# Design review: a nanobody against the Pentapetalae Asn/Gln amidotransferase domain-containing protein

Target sequence: MFLDITADIFVIIVDRSEIEKMVDKVLADNPEQLKQYRGGKTKLQGYFAGQVMKASKGKANPKLLNQILLEKLNTET

Starting nanobody (numbered sequentially along the chain): QVQLQESGGGLVQPGGSLRLSCAASGSIYEFDLMGWYRQVPGKERELVATILSDGTTIFADSARGRFTISRGNAKNTVYLQMNNLKPEDTAVYYCWSFDYYDYDTFTWGQGTQVTVSS

All structures and binding changes described here were predicted by computation, not measured.

Candidate 1. With Phe31→Ala/Phe98→Leu, the binder was predicted to hold the target less avidly than the starting design, which remained the baseline. Phe31 had rested against target Lys43, Gly46 and Tyr47, and Phe98 against target Pro62 and Lys63. No reliable pose emerged, perhaps because the smaller side chains left both patches underfilled.

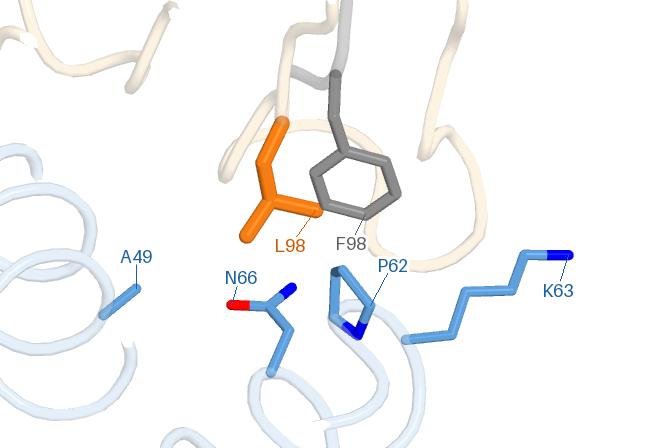
Phe98→Leu near target Pro62, Lys63 and Asn66, with the old side chain gray, the new one orange and target residues blue. Dashes in these pictures mark polar contacts in a single prediction; the discussion ignores those that don't recur across predictions.

Candidate 2. For Leu52→Ser/Tyr101→Gln/Asp104→Gln, the computed result was a loss in binding, and the baseline stood. Leu52 had lain against target Gly50 and Lys54, while Tyr101 and Asp104 had hydrogen-bonded to target Thr42 and Asn66, respectively. The variant could not be placed confidently, so the costly mutation was not identifiable.

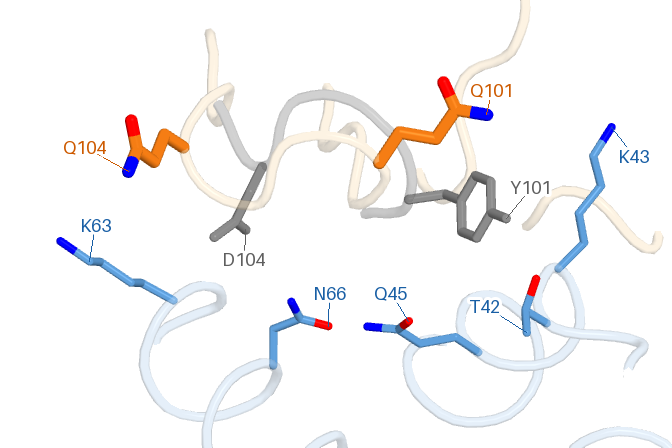
Tyr101→Gln/Asp104→Gln near target Thr42, Lys43, Gln45 and Asn66.

Candidate 3. Owing to Phe98→Ile/Tyr100→Gln/Tyr101→Glu, the modelled complex weakened, and the mutations were dropped. Three CDR3 rings went at once, including Tyr100, which had covered target Gly46, Ala49, Pro62 and Asn66. Lost packing was a plausible cause, though there was no dependable pose to check.

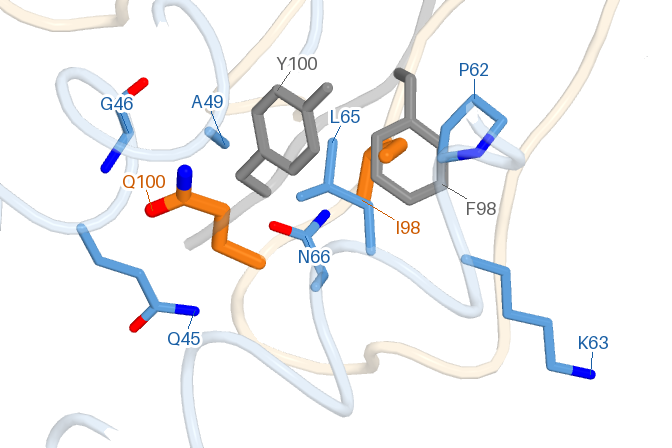
Tyr100→Gln/Phe98→Ile near target Gly46, Ala49, Pro62 and Asn66.

Candidate 4. The complex bearing Leu33→Phe/Tyr100→Leu was predicted to be tighter, and it became the baseline. Leu33 had reached only target Met53, whereas Phe33 also covered Ala49, Gly50 and Pro62, where small residues leave room for a flat ring. Leu100 gave up target Gly46 and Pro62 but kept the backbone hydrogen bonds to Gln45 and Asn66. The two mutations may have been complementary, one filling space as the other withdrew.

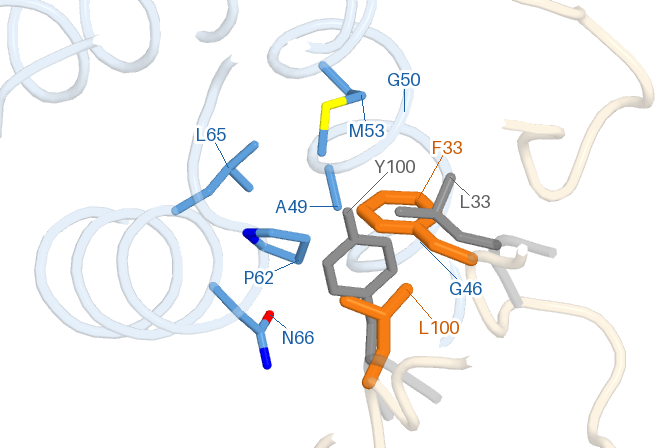
Tyr100→Leu/Leu33→Phe near target Ala49, Gly50, Met53 and Pro62.

Candidate 5. The binder with Leu52→Phe/Phe98→Ala/Phe106→Tyr was a weaker predicted hit and was set aside. Its pose was uncertain. Alanine probably could not replace Phe98 against target Pro62 and Lys63, while the other mutations added bulk beside target Met53 and a hydroxyl near target Phe10.

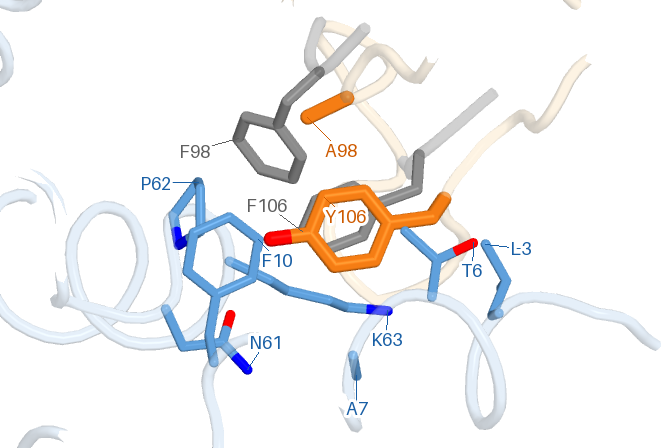
Phe106→Tyr/Phe98→Ala, laid onto the earlier pose, near target Phe10, Pro62 and Lys63.

Candidate 6. With Leu52→Phe/Asp54→Glu/Phe106→Tyr, the binder was expected to bind less avidly, leaving the baseline unchanged. Glutamate kept the charge that had paired Asp54 with target Lys54, but on a longer arm. The pose was unresolved even with Phe98 intact, which suggested that Phe98→Ala had not been the previous candidate's only problem.

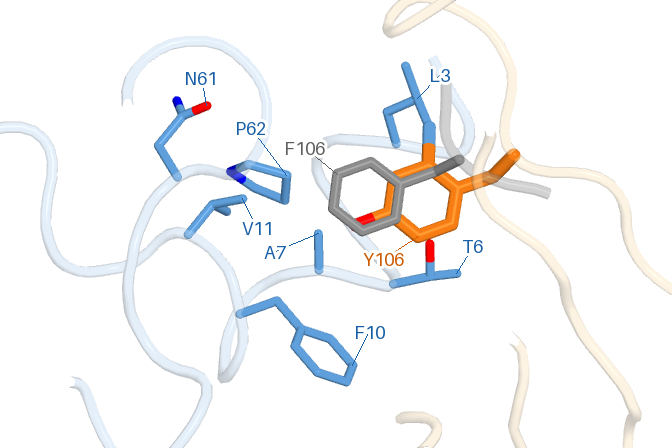
Phe106→Tyr near target Thr6, Phe10 and Pro62.

Candidate 7. For Phe31→Ile/Phe33→Leu/Phe106→Ala, the prediction was a large loss in binding, and the baseline was retained. The mutations removed rings from three target patches: Lys43 and Gly46, the surface from Ala49 to Met53, and Thr6 and Phe10. No credible pose remained, possibly because too much hydrophobic contact went together.

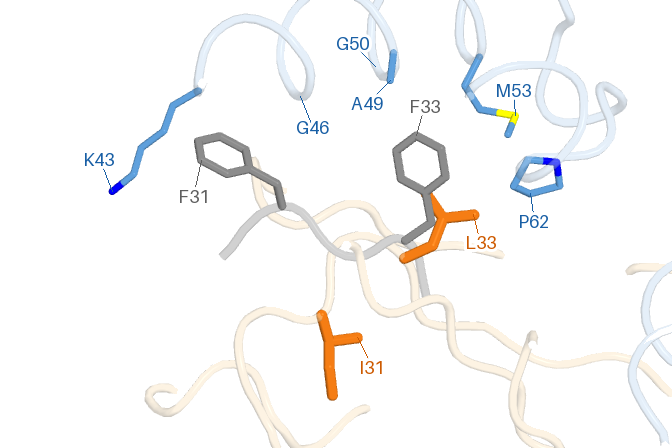
Phe33→Leu/Phe31→Ile, laid onto the earlier pose, near target Lys43, Gly46, Gly50 and Met53.

Candidate 8. Owing to Trp96→Leu/Leu100→Met, the computed complex weakened, and neither mutation was kept. Trp96 had leaned on target Phe10, and Leu100 on target Ala49 and Asn66. Leucine offers less surface than tryptophan, and methionine is more flexible than leucine, but without a trustworthy pose neither explanation could be confirmed.

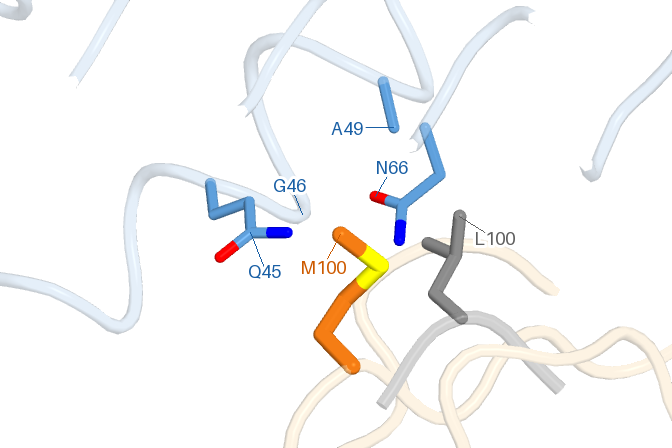
Leu100→Met near target Gln45, Ala49 and Asn66.

Candidate 9. The complex bearing Phe33→Tyr/Phe106→Met was predicted to be far looser, so the baseline held. The model settled on no clear pose. A hydroxyl may have been hard to accommodate where Phe33 met target Ala49, Gly50 and Met53, although the ring against target Phe10 and Pro62 was lost too.

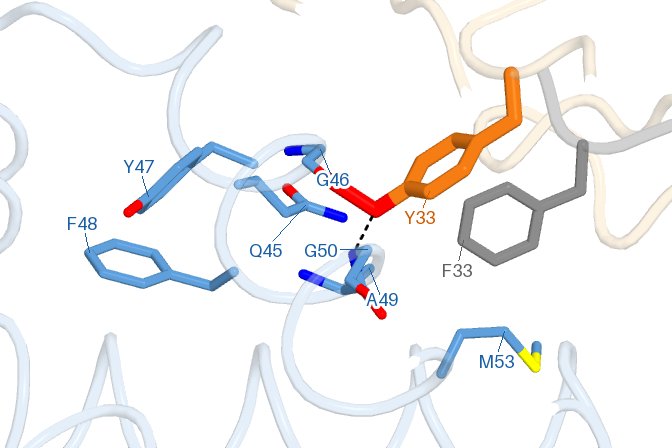
Phe33→Tyr near target Ala49, Gly50 and Met53.

Candidate 10. The binder with Ile28→Asp/Leu100→Thr/Tyr103→Pro was a stronger predicted hit and became the baseline. Thr100 preserved the backbone hydrogen bonds to target Gln45 and Asn66. Position 28 made no stable contact before or after, and Pro103 only grazed target Asn66. The pose shifted, moving binder Trp96 from target Phe10 to Pro62. Proline may have stiffened CDR3, but the contacts did not clearly explain the gain.

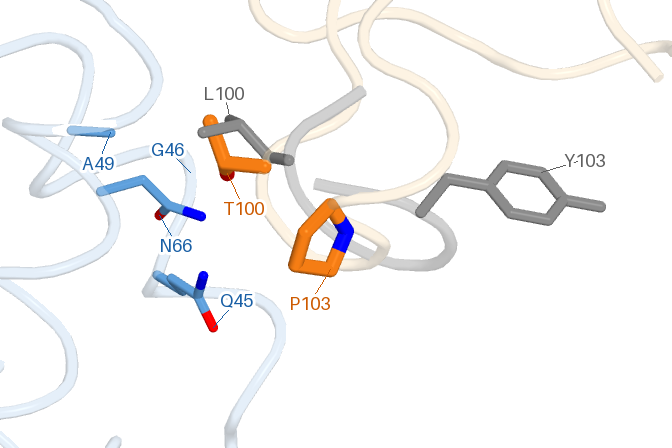
Leu100→Thr/Tyr103→Pro near target Gln45, Ala49 and Asn66.

Candidate 11. With Phe31→Pro/Thr56→Asp/Tyr101→Arg, the binder was predicted to bind more avidly, and all three mutations were carried forward. Asp56 added a salt bridge to target Lys54, already the partner of binder Asp54. Tyr101 had by then touched only target Thr42, whereas Arg101 hydrogen-bonded to it and also lay along Lys43 and Gln45. Position 31 had no lasting contact as either residue, so the new polar interactions were the likelier contributors.

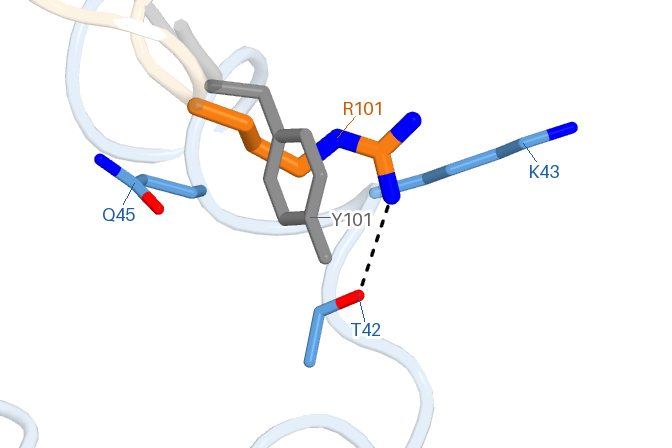
Tyr101→Arg near target Thr42, Lys43 and Gln45.

Candidate 12. For Leu52→Phe/Phe98→Tyr, the modelled result was a loss in binding, and the baseline stayed. Tyr98 added a hydrogen bond to target Asn66, and Phe52 reached target Met53. However, binder Ile58 lost its hold on target Met53, Lys54 and Gly58. The larger residue at 52 may have displaced this neighbour, costing more than the new contacts supplied.

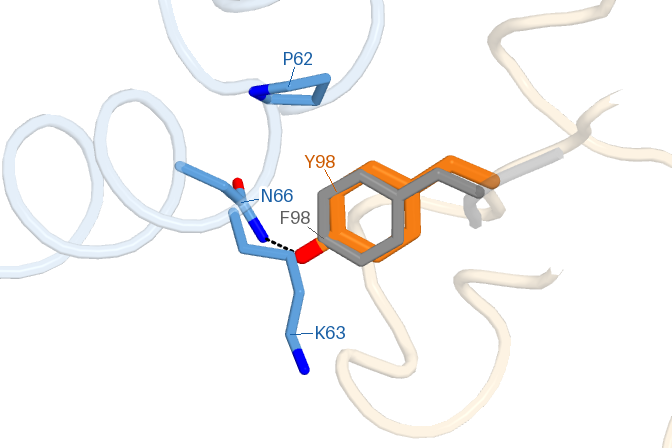
Phe98→Tyr near target Pro62, Lys63 and Asn66.

Candidate 13. Owing to Phe33→Leu/Ser53→Val/Arg101→Lys, the predicted complex weakened sharply, and the candidate was discarded. Leu33 only brushed target Ala49, Gly50 and Met53, and position 53 stayed marginal. Lys101 kept the charge but lost the hydrogen bond to target Thr42 and most of the packing, suggesting that positive charge alone was not enough there.

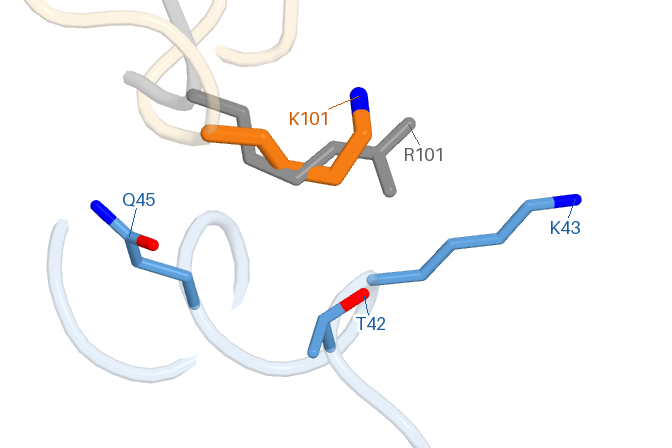
Arg101→Lys near target Thr42, Lys43 and Gln45.

Candidate 14. The complex bearing Leu52→Met/Asp56→Arg/Ile58→Phe was computed to be much looser, and the baseline was kept. No convincing pose was found. All three original residues had touched target Lys54, so arginine probably turned an attraction into a repulsion, while Phe58 may have crowded target Met53 and Gly58.

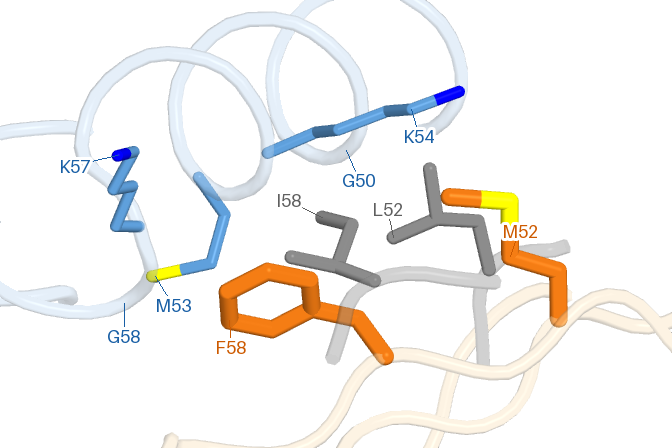
Ile58→Phe/Leu52→Met near target Met53, Lys54 and Gly58.

Candidate 15. The binder with Arg101→Gln/Thr105→Gly/Phe106→Ser was a stronger predicted hit and took over as the baseline. Gln101 traded arginine's packing for hydrogen bonds to target Gln45 and the Thr42 backbone, and binder Thr100 gained contact with target Gly46. Ser106 gave up target Pro62 and Lys63, while position 105 remained out of steady contact. A neutral amide may have suited the vicinity of target Lys43, although Gln101 had also appeared in candidate 2, with different partners and an earlier baseline.

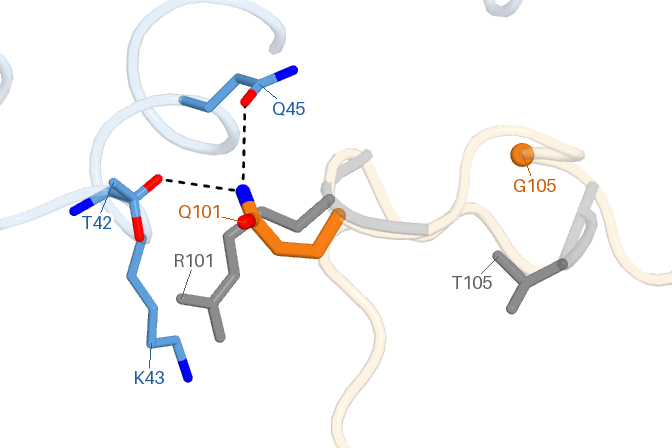
Arg101→Gln/Thr105→Gly near target Thr42, Lys43 and Gln45.

Candidate 16. With Ser53→Lys/Asp56→Gly/Phe98→Pro, the binder was expected to bind far less avidly, and the mutations were not adopted. They put a positive charge near target Gly46 and Tyr47, removed a salt bridge to target Lys54, and took the ring off target Pro62, Lys63 and Asn66. Any of these could have contributed, and the pose was too uncertain to tell.

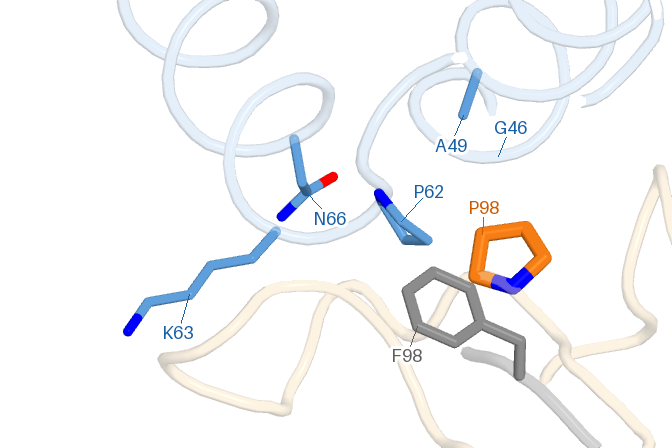
Phe98→Pro near target Pro62, Lys63 and Asn66.

Candidate 15 was the best design overall, combining the mutations retained from candidates 4, 10, 11 and 15. Its predicted binding was far better than that of the starting nanobody, with moderate confidence in the interface.

Final sequence: QVQLQESGGGLVQPGGSLRLSCAASGSDYEPDFMGWYRQVPGKERELVATILSDGDTIFADSARGRFTISRGNAKNTVYLQMNNLKPEDTAVYYCWSFDTQDPDGSTWGQGTQVTVSS

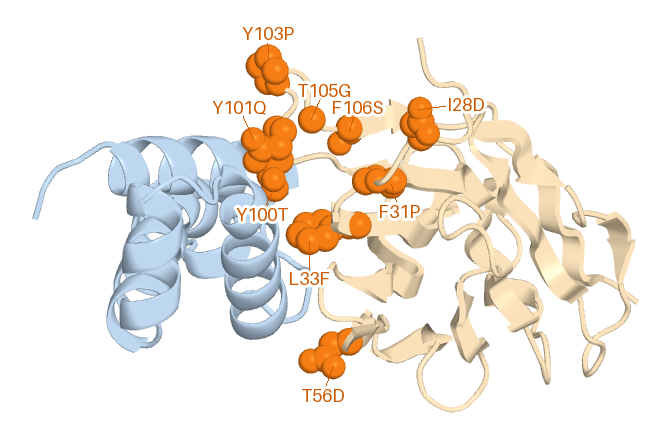
The whole final complex, with the target pale blue, the binder pale orange and side chains that differ from the start as orange spheres.

The predictions favored a binder covering the target's helical surface from Thr42 to Asn66, though no mutation was tested alone. They favored phenylalanine at binder position 33, over target Ala49, Gly50 and Met53, and at 98, against target Pro62, Lys63 and Asn66, with binder Trp96 alongside. Around target Lys54, they favored aspartates at 54 and 56, flanked by the aliphatic Leu52 and Ile58. Position 100 needed no ring, as its backbone supplied the hydrogen bonds to target Gln45 and Asn66, and threonine served well. At 101, the favored side chains were polar ones that hydrogen-bonded to target Thr42 or Gln45. The rings at 31 and 106 were dispensable in the later pose.

The changes to avoid were replacing Phe33 or Phe98, substituting Leu52, and removing or reversing the negative charge facing target Lys54. Every candidate that did so had weaker predicted binding.